# A nanobody against an AraC/XylS-type helix-turn-helix protein

The binder covers a mostly helical surface of an HTH araC/xylS-type domain-containing protein from Bacillota. The N-terminal helix and helices further along the chain present aliphatic side chains and tyrosines, alongside polar and charged groups. No experiment stands behind the structures or binding outcomes here; all are predictions.

Target sequence, possibly one domain of the protein: MLGEAVYIIQNQYSENLTLDDVARQVFISPYYLSHLFREELGVTFLEYLTRIRMEEAKRLLCDRSLTILDISARVGYEDPSYFSKVFKKNTGVSPNQYRK

Starting nanobody: QVQLVESGGGVVQTGDSLMLSCTVSGHTSYTYGTGWFRQTPRKQREFVAAITKDGSTIIYGNSVKGRFTVSRDNAKNMVYLRMNSLKPEDTAVYFCAVLIIRLFDLSGPENYLYWGQGTQVTVSS

Co-folded model of the target and the binder:
């Protein structure tokens, strides 16, 4: 069940994906899925989703033809300022500094 | 869920060869890659080797490159680690693990969701 949930996140991370959306797709309650994330991965669903989005963002930042706005949208953030804040929290540097 | 069981560990002499096997069972359709890691009591898990399910990517840790070979038999749901020219430094518990996220680095142990219980390899001088 957790493996299927993780697989779904890998394919849908760019969308407005919630814990409830994933739980519905794997036919379990959101409560139980939240429990599985905490117990087996030691993180929340949102923390795990954020991690996947940040790994893709790092990859996209290597392509200098993409703006920060483009990358933000591709990894699932509507607001590039918020994306930059999350990215800095997760990597220690801003997206612009990372791509230097 | 996915279950992993390692086998083939043992005690060997410096210069010997040994083959480890990892049996992967359960809901394997969503797995992307299988990795081998090793650990001594005082150190973090060290990346040894990894192979993707389709075999398109194979990578090795620097300390085993040229000596170890990872392979897989998808019909049997088996992944193998052939270890040649073993050294006392290769003494460790060896774990296989499964990675689901294609975006994650195959060499990072934190990226692997399911782990076996490990098999001991001891290389005598």
């Amino acid at each position: 069940m957790l493996g299927e949930a993780v697989y779904i996140i890998q394919n849908q991370y760019s969308e407005n994906l919630t814990l409830d959306d994933v739980a519905r797709q794997v036919f379990i309650s959101p409560y139980y899925l939240s429990h599985l994330f905490r117990e087996e991965l030691g993180v929340t669903f949102l923390e795990y989703l954020t991690r996947i989005r940040m790994e893709e963002a790092k990859r996209l930042l290597c392509d200098r033809s993409l703006t920060i706005l483009d990358i933000s949208a591709r990894v699932g953030y509507e607001d590039p300022s918020y994306f930059s804040k999350v990215f800095k929290k997760n990597t220690g540097v801003s997206p612009n500094q990372y791509r230097k | 869920q996915v279950q992993l069981v390692e086998s083939g560990g043992g005690v060997v002499q410096t210069g010997d060869s040994l083959m480890l096997s990892c049996t992967v069972s359960g809901h394997t359709s969503y797995t992307y890659g299988t990795g081998w890691f090793r650990q001594t009591p005082r150190k973090q898990r060290e990346f040894v080797a990894a192979i993707t399910k389709d075999g398109s990517t194979i990578i090795y840790g620097n300390s085993v490159k040229g000596r170890f070979t990872v392979s897989r038999d998808n019909a049997k749901n088996m992944v193998y680690l052939r270890m040649n020219s073993l050294k006392p430094e290769d003494t460790a518990v060896y774990f296989c693990a499964v990675l689901i996220i294609r975006l994650f680095d195959l060499s990072g142990p934190e990226n692997y969701l399911y782990w076996g219980q490990g098999t001991q390899v001891t290389v005598s001088s």

Numbering is sequential along each chain and follows no antibody scheme. Each variant is made from and compared with the template, the best design up to that point.

At the start, the binder's CDR3 makes most of the contacts, running from Ile100 to Phe104 and returning at Glu110, Asn111, Leu113 and Tyr114. Tyr30 contributes from CDR1.

## I101L

For the I101L variant, the interface is predicted to bind worse. The binder's Ile101 sits against target Val6, Gln10 and Ile52, whereas the leucine variant has no reliable placement. Leucine is equally large and hydrophobic but branches farther from the backbone, so shape probably matters here.

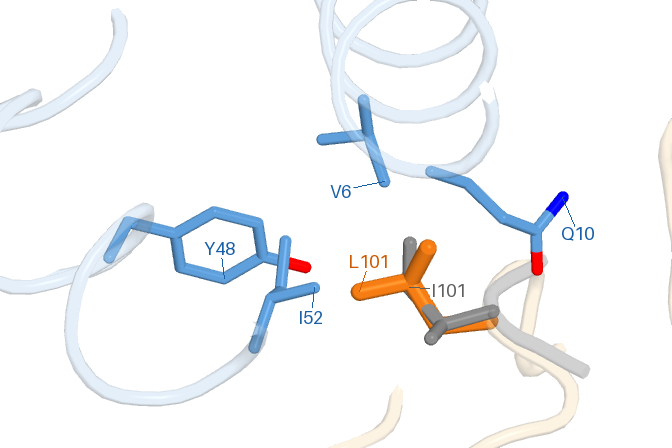
I101L near target Val6, Gln10, Tyr48 and Ile52, with the old side chain gray, the new one orange and target residues blue. Throughout, dashed lines are the polar contacts of just the one model drawn; the text goes by what most predictions agree on, which may be fewer bonds.

## K53G, I101L and R102F

Predicted binding after K53G, I101L and R102F is much weaker, and the complex is poorly defined. In the template, CDR2's Lys53 has no persistent contact, while Arg102 hydrogen-bonds to target Asn11 and, through its backbone, to Gln10. Phenylalanine cannot supply a side-chain hydrogen bond, and I101L is already unfavorable alone, but the three effects cannot be separated.

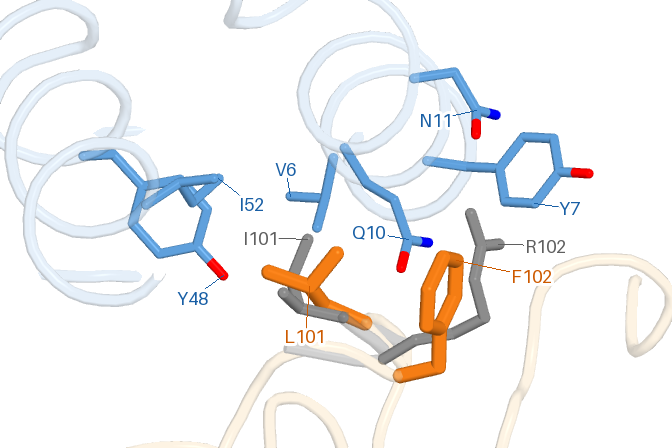
I101L and R102F overlaid on the template's pose, near target Val6, Gln10, Asn11 and Ile52.

## Y30L, I100F and R102K

With Y30L, I100F and R102K applied, binding is presumably greatly reduced. The binder's Tyr30 and Ile100 normally share the target's first helix, both touching Gly3 and Tyr7, with Arg102 farther along at Gln10. Removing one ring and adding another may spoil that fit, even though lysine preserves the charge at 102. No dependable pose emerges to test this.

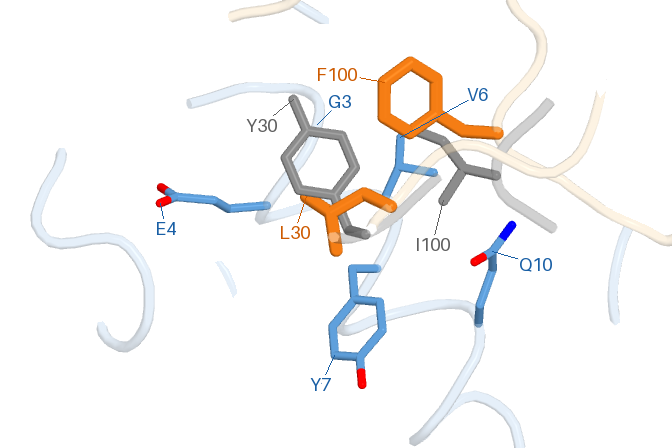
I100F and Y30L beside target Gly3, Glu4, Val6, Tyr7 and Gln10.

## I101E

Computed against the template, I101E is strongly negative for binding. The model cannot settle on a complex. Glutamate would put a charge where the binder's isoleucine meets target Val6 and Ile52, probably giving up water without finding a compensating partner.

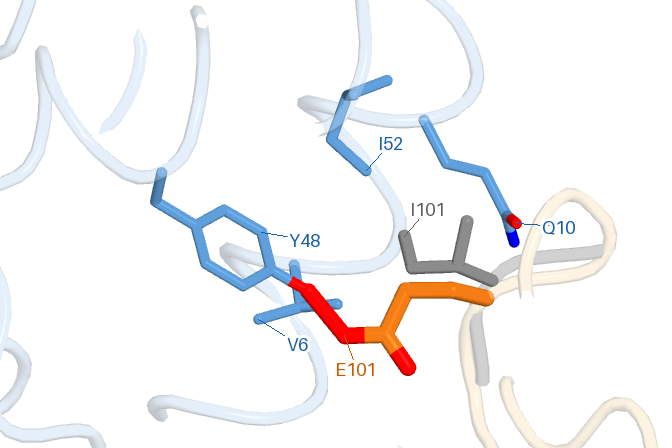
I101E among target Val6, Gln10, Tyr48 and Ile52.

## L103S

L103S is predicted to leave the nanobody a far poorer binder. Its Leu103 rests against target Tyr13 and Glu56, and the serine variant docks with little certainty. A small polar side chain likely cannot replace the surface that leucine covers.

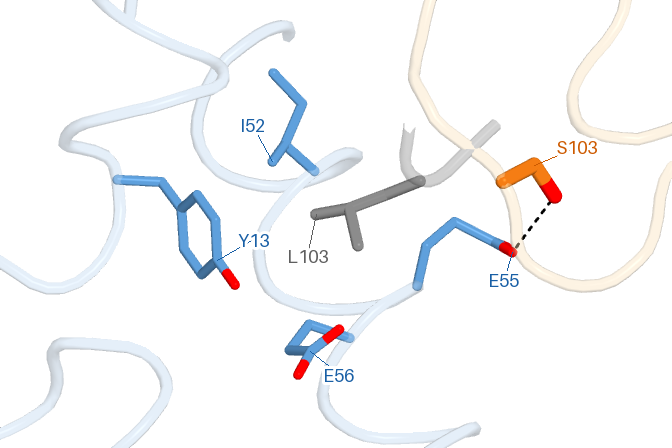
L103S near target Tyr13, Ile52, Glu55 and Glu56.

## L113V

The L113V variant outperforms the template in predicted binding. The binder's Leu113 contacts target Leu2 and Leu41; valine contacts Leu2 and Val6. Elsewhere, binder Ile101 gains target Tyr48 and binder Leu103 loses target Tyr13. The shorter side chain may let the loop settle differently on this hydrophobic patch. L113V is carried forward.

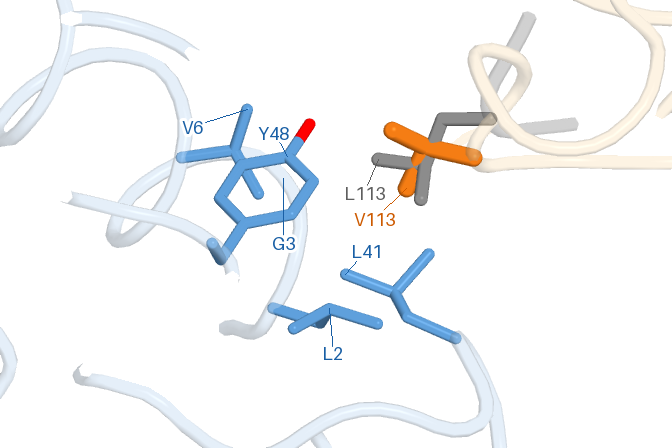
L113V beside target Leu2, Val6, Leu41 and Tyr48.

## G33A, I101V and R102Y

For the variant with G33A, I101V and R102Y, the modelled interface binds better. Binder position 33 makes no lasting contact as either residue. Val101 retains target Ile52 but gives up Val6, Gln10 and Tyr48, while Tyr102 keeps arginine's packing and backbone hydrogen bond with Gln10.

These contacts do not explain the gain, and no one substitution can take the credit. Valine does preserve isoleucine's branching next to the backbone. All three enter the template.

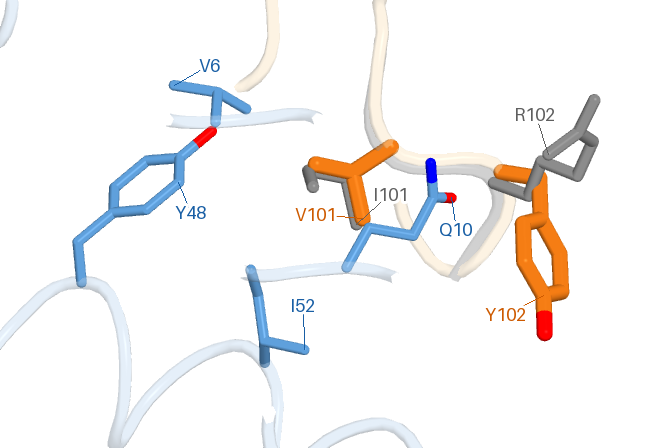
I101V and R102Y near target Val6, Gln10, Tyr48 and Ile52.

## I100L

Binding after I100L is predicted to be much weaker. The binder's Ile100 lies across target Gly3, Val6 and Tyr7, with its backbone hydrogen-bonded to Gln10. Leucine keeps only Val6.

The disturbance spreads: binder Val113 loses target Leu2 and Val6, and binder Tyr114 trades its hydrogen bond to the Gly3 backbone for packing and a hydrogen bond at Glu40. Isoleucine's shape appears to hold CDR3 in register along the helix.

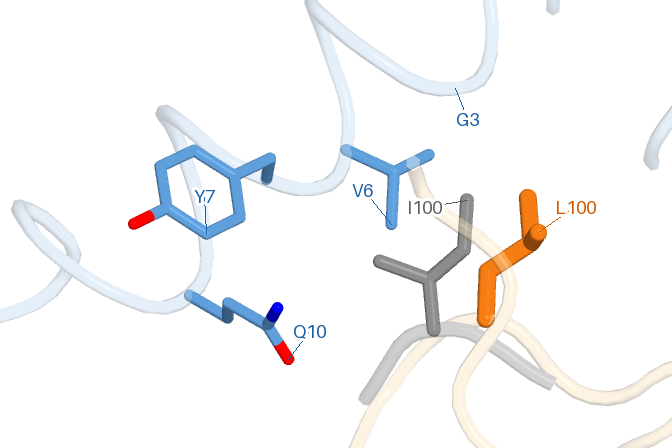
I100L against target Gly3, Val6, Tyr7 and Gln10.

## Y30E, L103G and Y112F

With Y30E, L103G and Y112F applied, expected binding is sharply reduced, and the pose is uncertain. Glutamate replaces the binder's ring beside target Glu4, where like charges could repel. Glycine removes the side chain that meets target Glu56, echoing L103S. Binder Tyr112 only grazes target Leu41, making it a less obvious cause, though the variant isolates none of them.

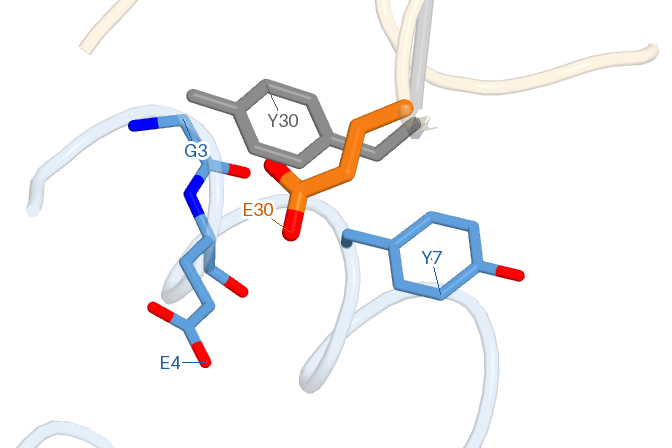
Y30E overlaid on the template's pose, beside target Gly3, Glu4 and Tyr7.

## H27N and S29W

Computed against the template, H27N with S29W is positive for binding. Neither original CDR1 residue holds a consistent contact. Now Trp29 lies against target Tyr7, Asn27 brushes target Glu4, and the backbone of binder Glu110 regains a hydrogen bond to target Arg51.

A broad indole suits a tyrosine neighbor and plausibly extends the interface, although its effect is not separated from asparagine's. Both substitutions are retained.

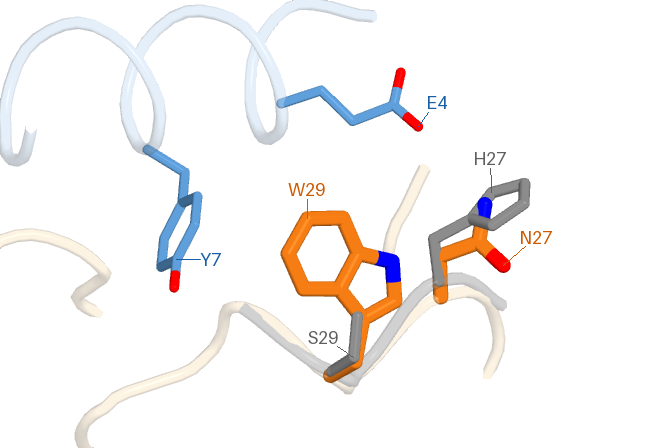
S29W and H27N near target Glu4 and Tyr7.

## V101L and Y102R

V101L with Y102R is predicted to leave a much poorer binder, with no trustworthy pose. The template's Val101 meets target Ile52, and its Tyr102 meets Gln10. Arginine was accommodated at 102 in earlier templates, whereas leucine at 101 was unfavorable alone. That points toward leucine, without clearing arginine.

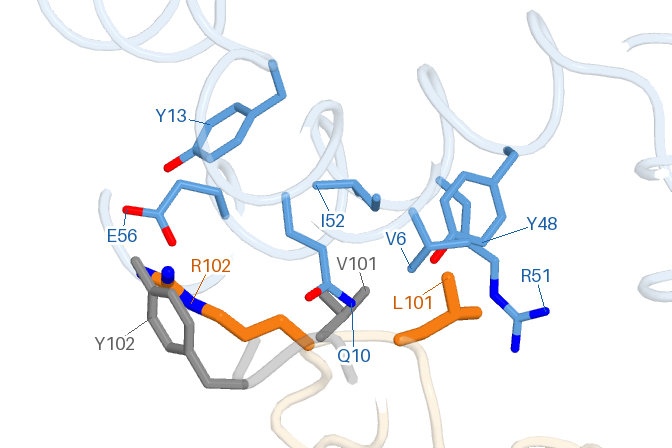
V101L and Y102R near target Val6, Gln10, Tyr13, Tyr48 and Ile52.

## I100M, Y102W and N111P

The variant with I100M, Y102W and N111P falls far below the template in predicted binding, and its placement is unresolved. Methionine removes the branching of binder Ile100, tryptophan adds bulk beside target Gln10, and proline constrains CDR3 where Asn111 lightly touches target Arg51. Any of these could disturb the loop.

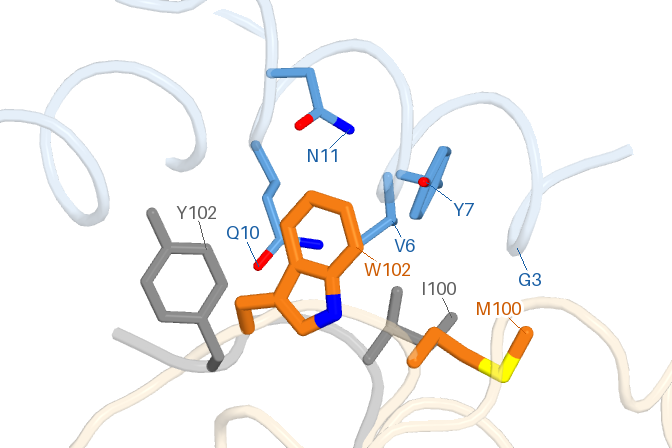
I100M and Y102W overlaid on the template's pose, near target Gly3, Val6, Tyr7, Gln10 and Asn11.

## V101M

For the V101M variant, the interface is computed to bind far worse. The binder's valine fits against target Ile52, but methionine yields no convincing complex. Together with leucine and glutamate, this suggests that position 101 needs a compact hydrophobic side chain branched at the beta carbon.

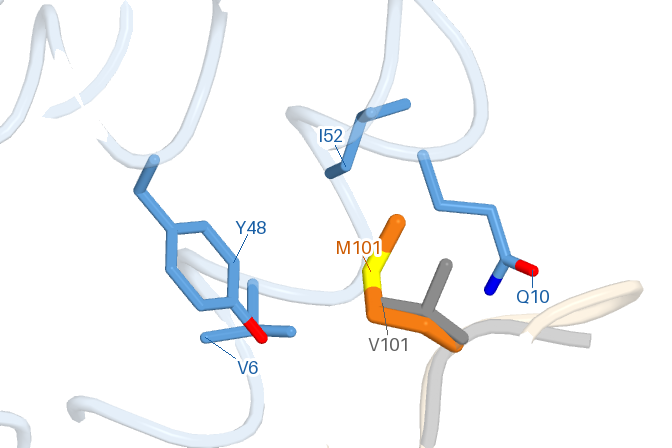
V101M overlaid on the template's pose, among target Val6, Gln10, Tyr48 and Ile52.

## Y30L and V113W

Modelled binding after Y30L and V113W is much weaker, leaving the docking in doubt. In this template, binder Val113 nestles among target Leu2, Val6 and Leu41, where tryptophan may be too large. Leucine at 30 also removes the ring spanning target Gly3, Glu4 and Tyr7, so either substitution could be responsible.

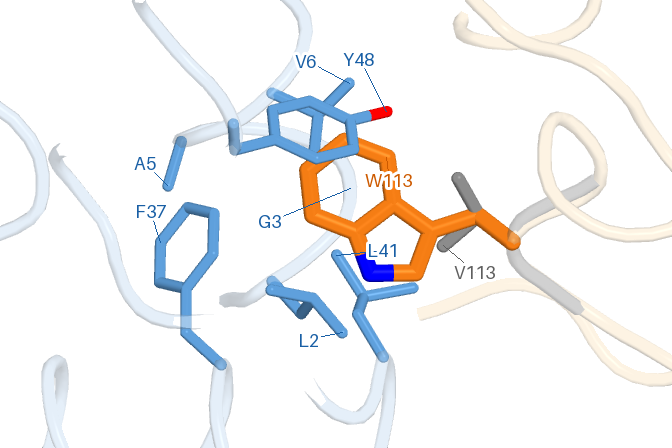
V113W overlaid on the template's pose, near target Leu2, Val6, Phe37, Leu41 and Tyr48.

## Y102P and Y114K

With Y102P and Y114K applied, binding is presumably much reduced, and no clear pose is found. Proline lacks an amide hydrogen and restricts the binder's backbone just where it bonds to target Gln10. Lysine removes the Tyr114 ring, which covers target Gly3 and hydrogen-bonds to its backbone. Both losses are plausible contributors.

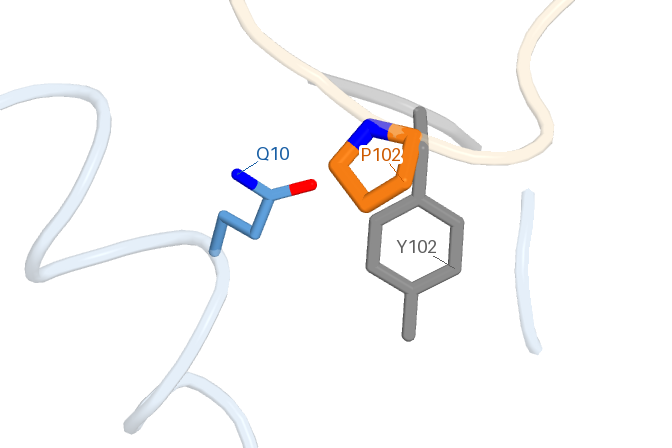
Y102P overlaid on the template's pose, beside target Gln10.

## W29S and Y102L

Computed against the template, W29S with Y102L is strongly negative for binding. Serine gives up the binder's contact with target Tyr7, and leucine replaces the ring against Gln10. Earlier templates docked with Ser29, so the lack of a credible pose here may involve Leu102 or the combination.

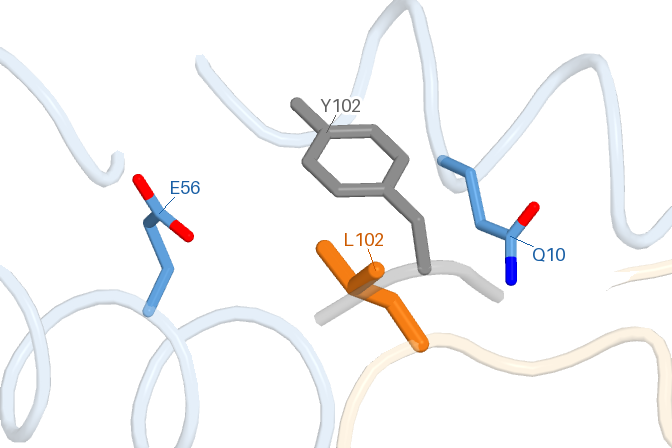
Y102L near target Gln10 and Glu56.

## The resulting design

The best design carries H27N, S29W, G33A, I101V, R102Y and L113V. It is predicted to bind far better than the starting nanobody, with a confidently modelled interface.

Final sequence: QVQLVESGGGVVQTGDSLMLSCTVSGNTWYTYATGWFRQTPRKQREFVAAITKDGSTIIYGNSVKGRFTVSRDNAKNMVYLRMNSLKPEDTAVYFCAVLIVYLFDLSGPENYVYWGQGTQVTVSS

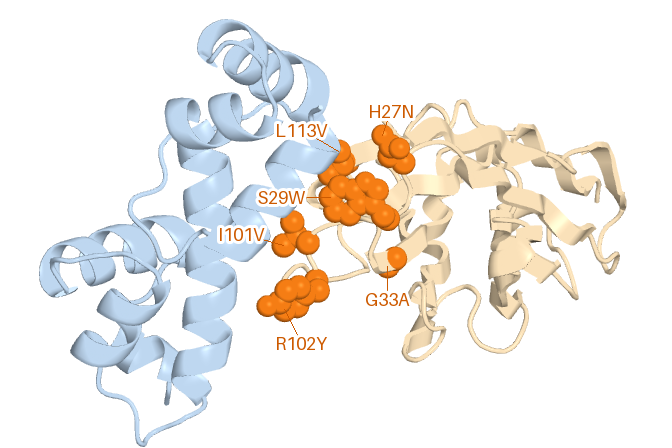
The whole final complex, with the target pale blue, the binder pale orange and side chains that differ from the start as orange spheres.

## What this target wants from a binder

The predictions favor beta-branched hydrophobic side chains at three binder positions: isoleucine at 100 against target Gly3, Val6 and Tyr7, valine or isoleucine at 101 against Ile52, and valine at 113 against Leu2, Val6 and Leu41. Leu103 supplies useful bulk beside target Glu56, and the backbone at 100 and 102 hydrogen-bonds to Gln10.

Aromatic residues surround this core in the favored design: Trp29 and Tyr30 at target Tyr7, Tyr102 at Gln10, and Tyr114 at Gly3. Their individual contributions are less certain because they change only in combinations. Binder Phe104, against target Tyr48, Arg51, Ile52 and Glu55, and Glu110, bonded to Arg51, are never varied.

The clearest things to avoid, by these predictions, are leucine at 100, leucine, methionine or glutamate at 101, and serine at 103. Tryptophan at 113, proline at 102 or 111, and loss of the tyrosine at 30 or 114 are suspect on combined evidence only.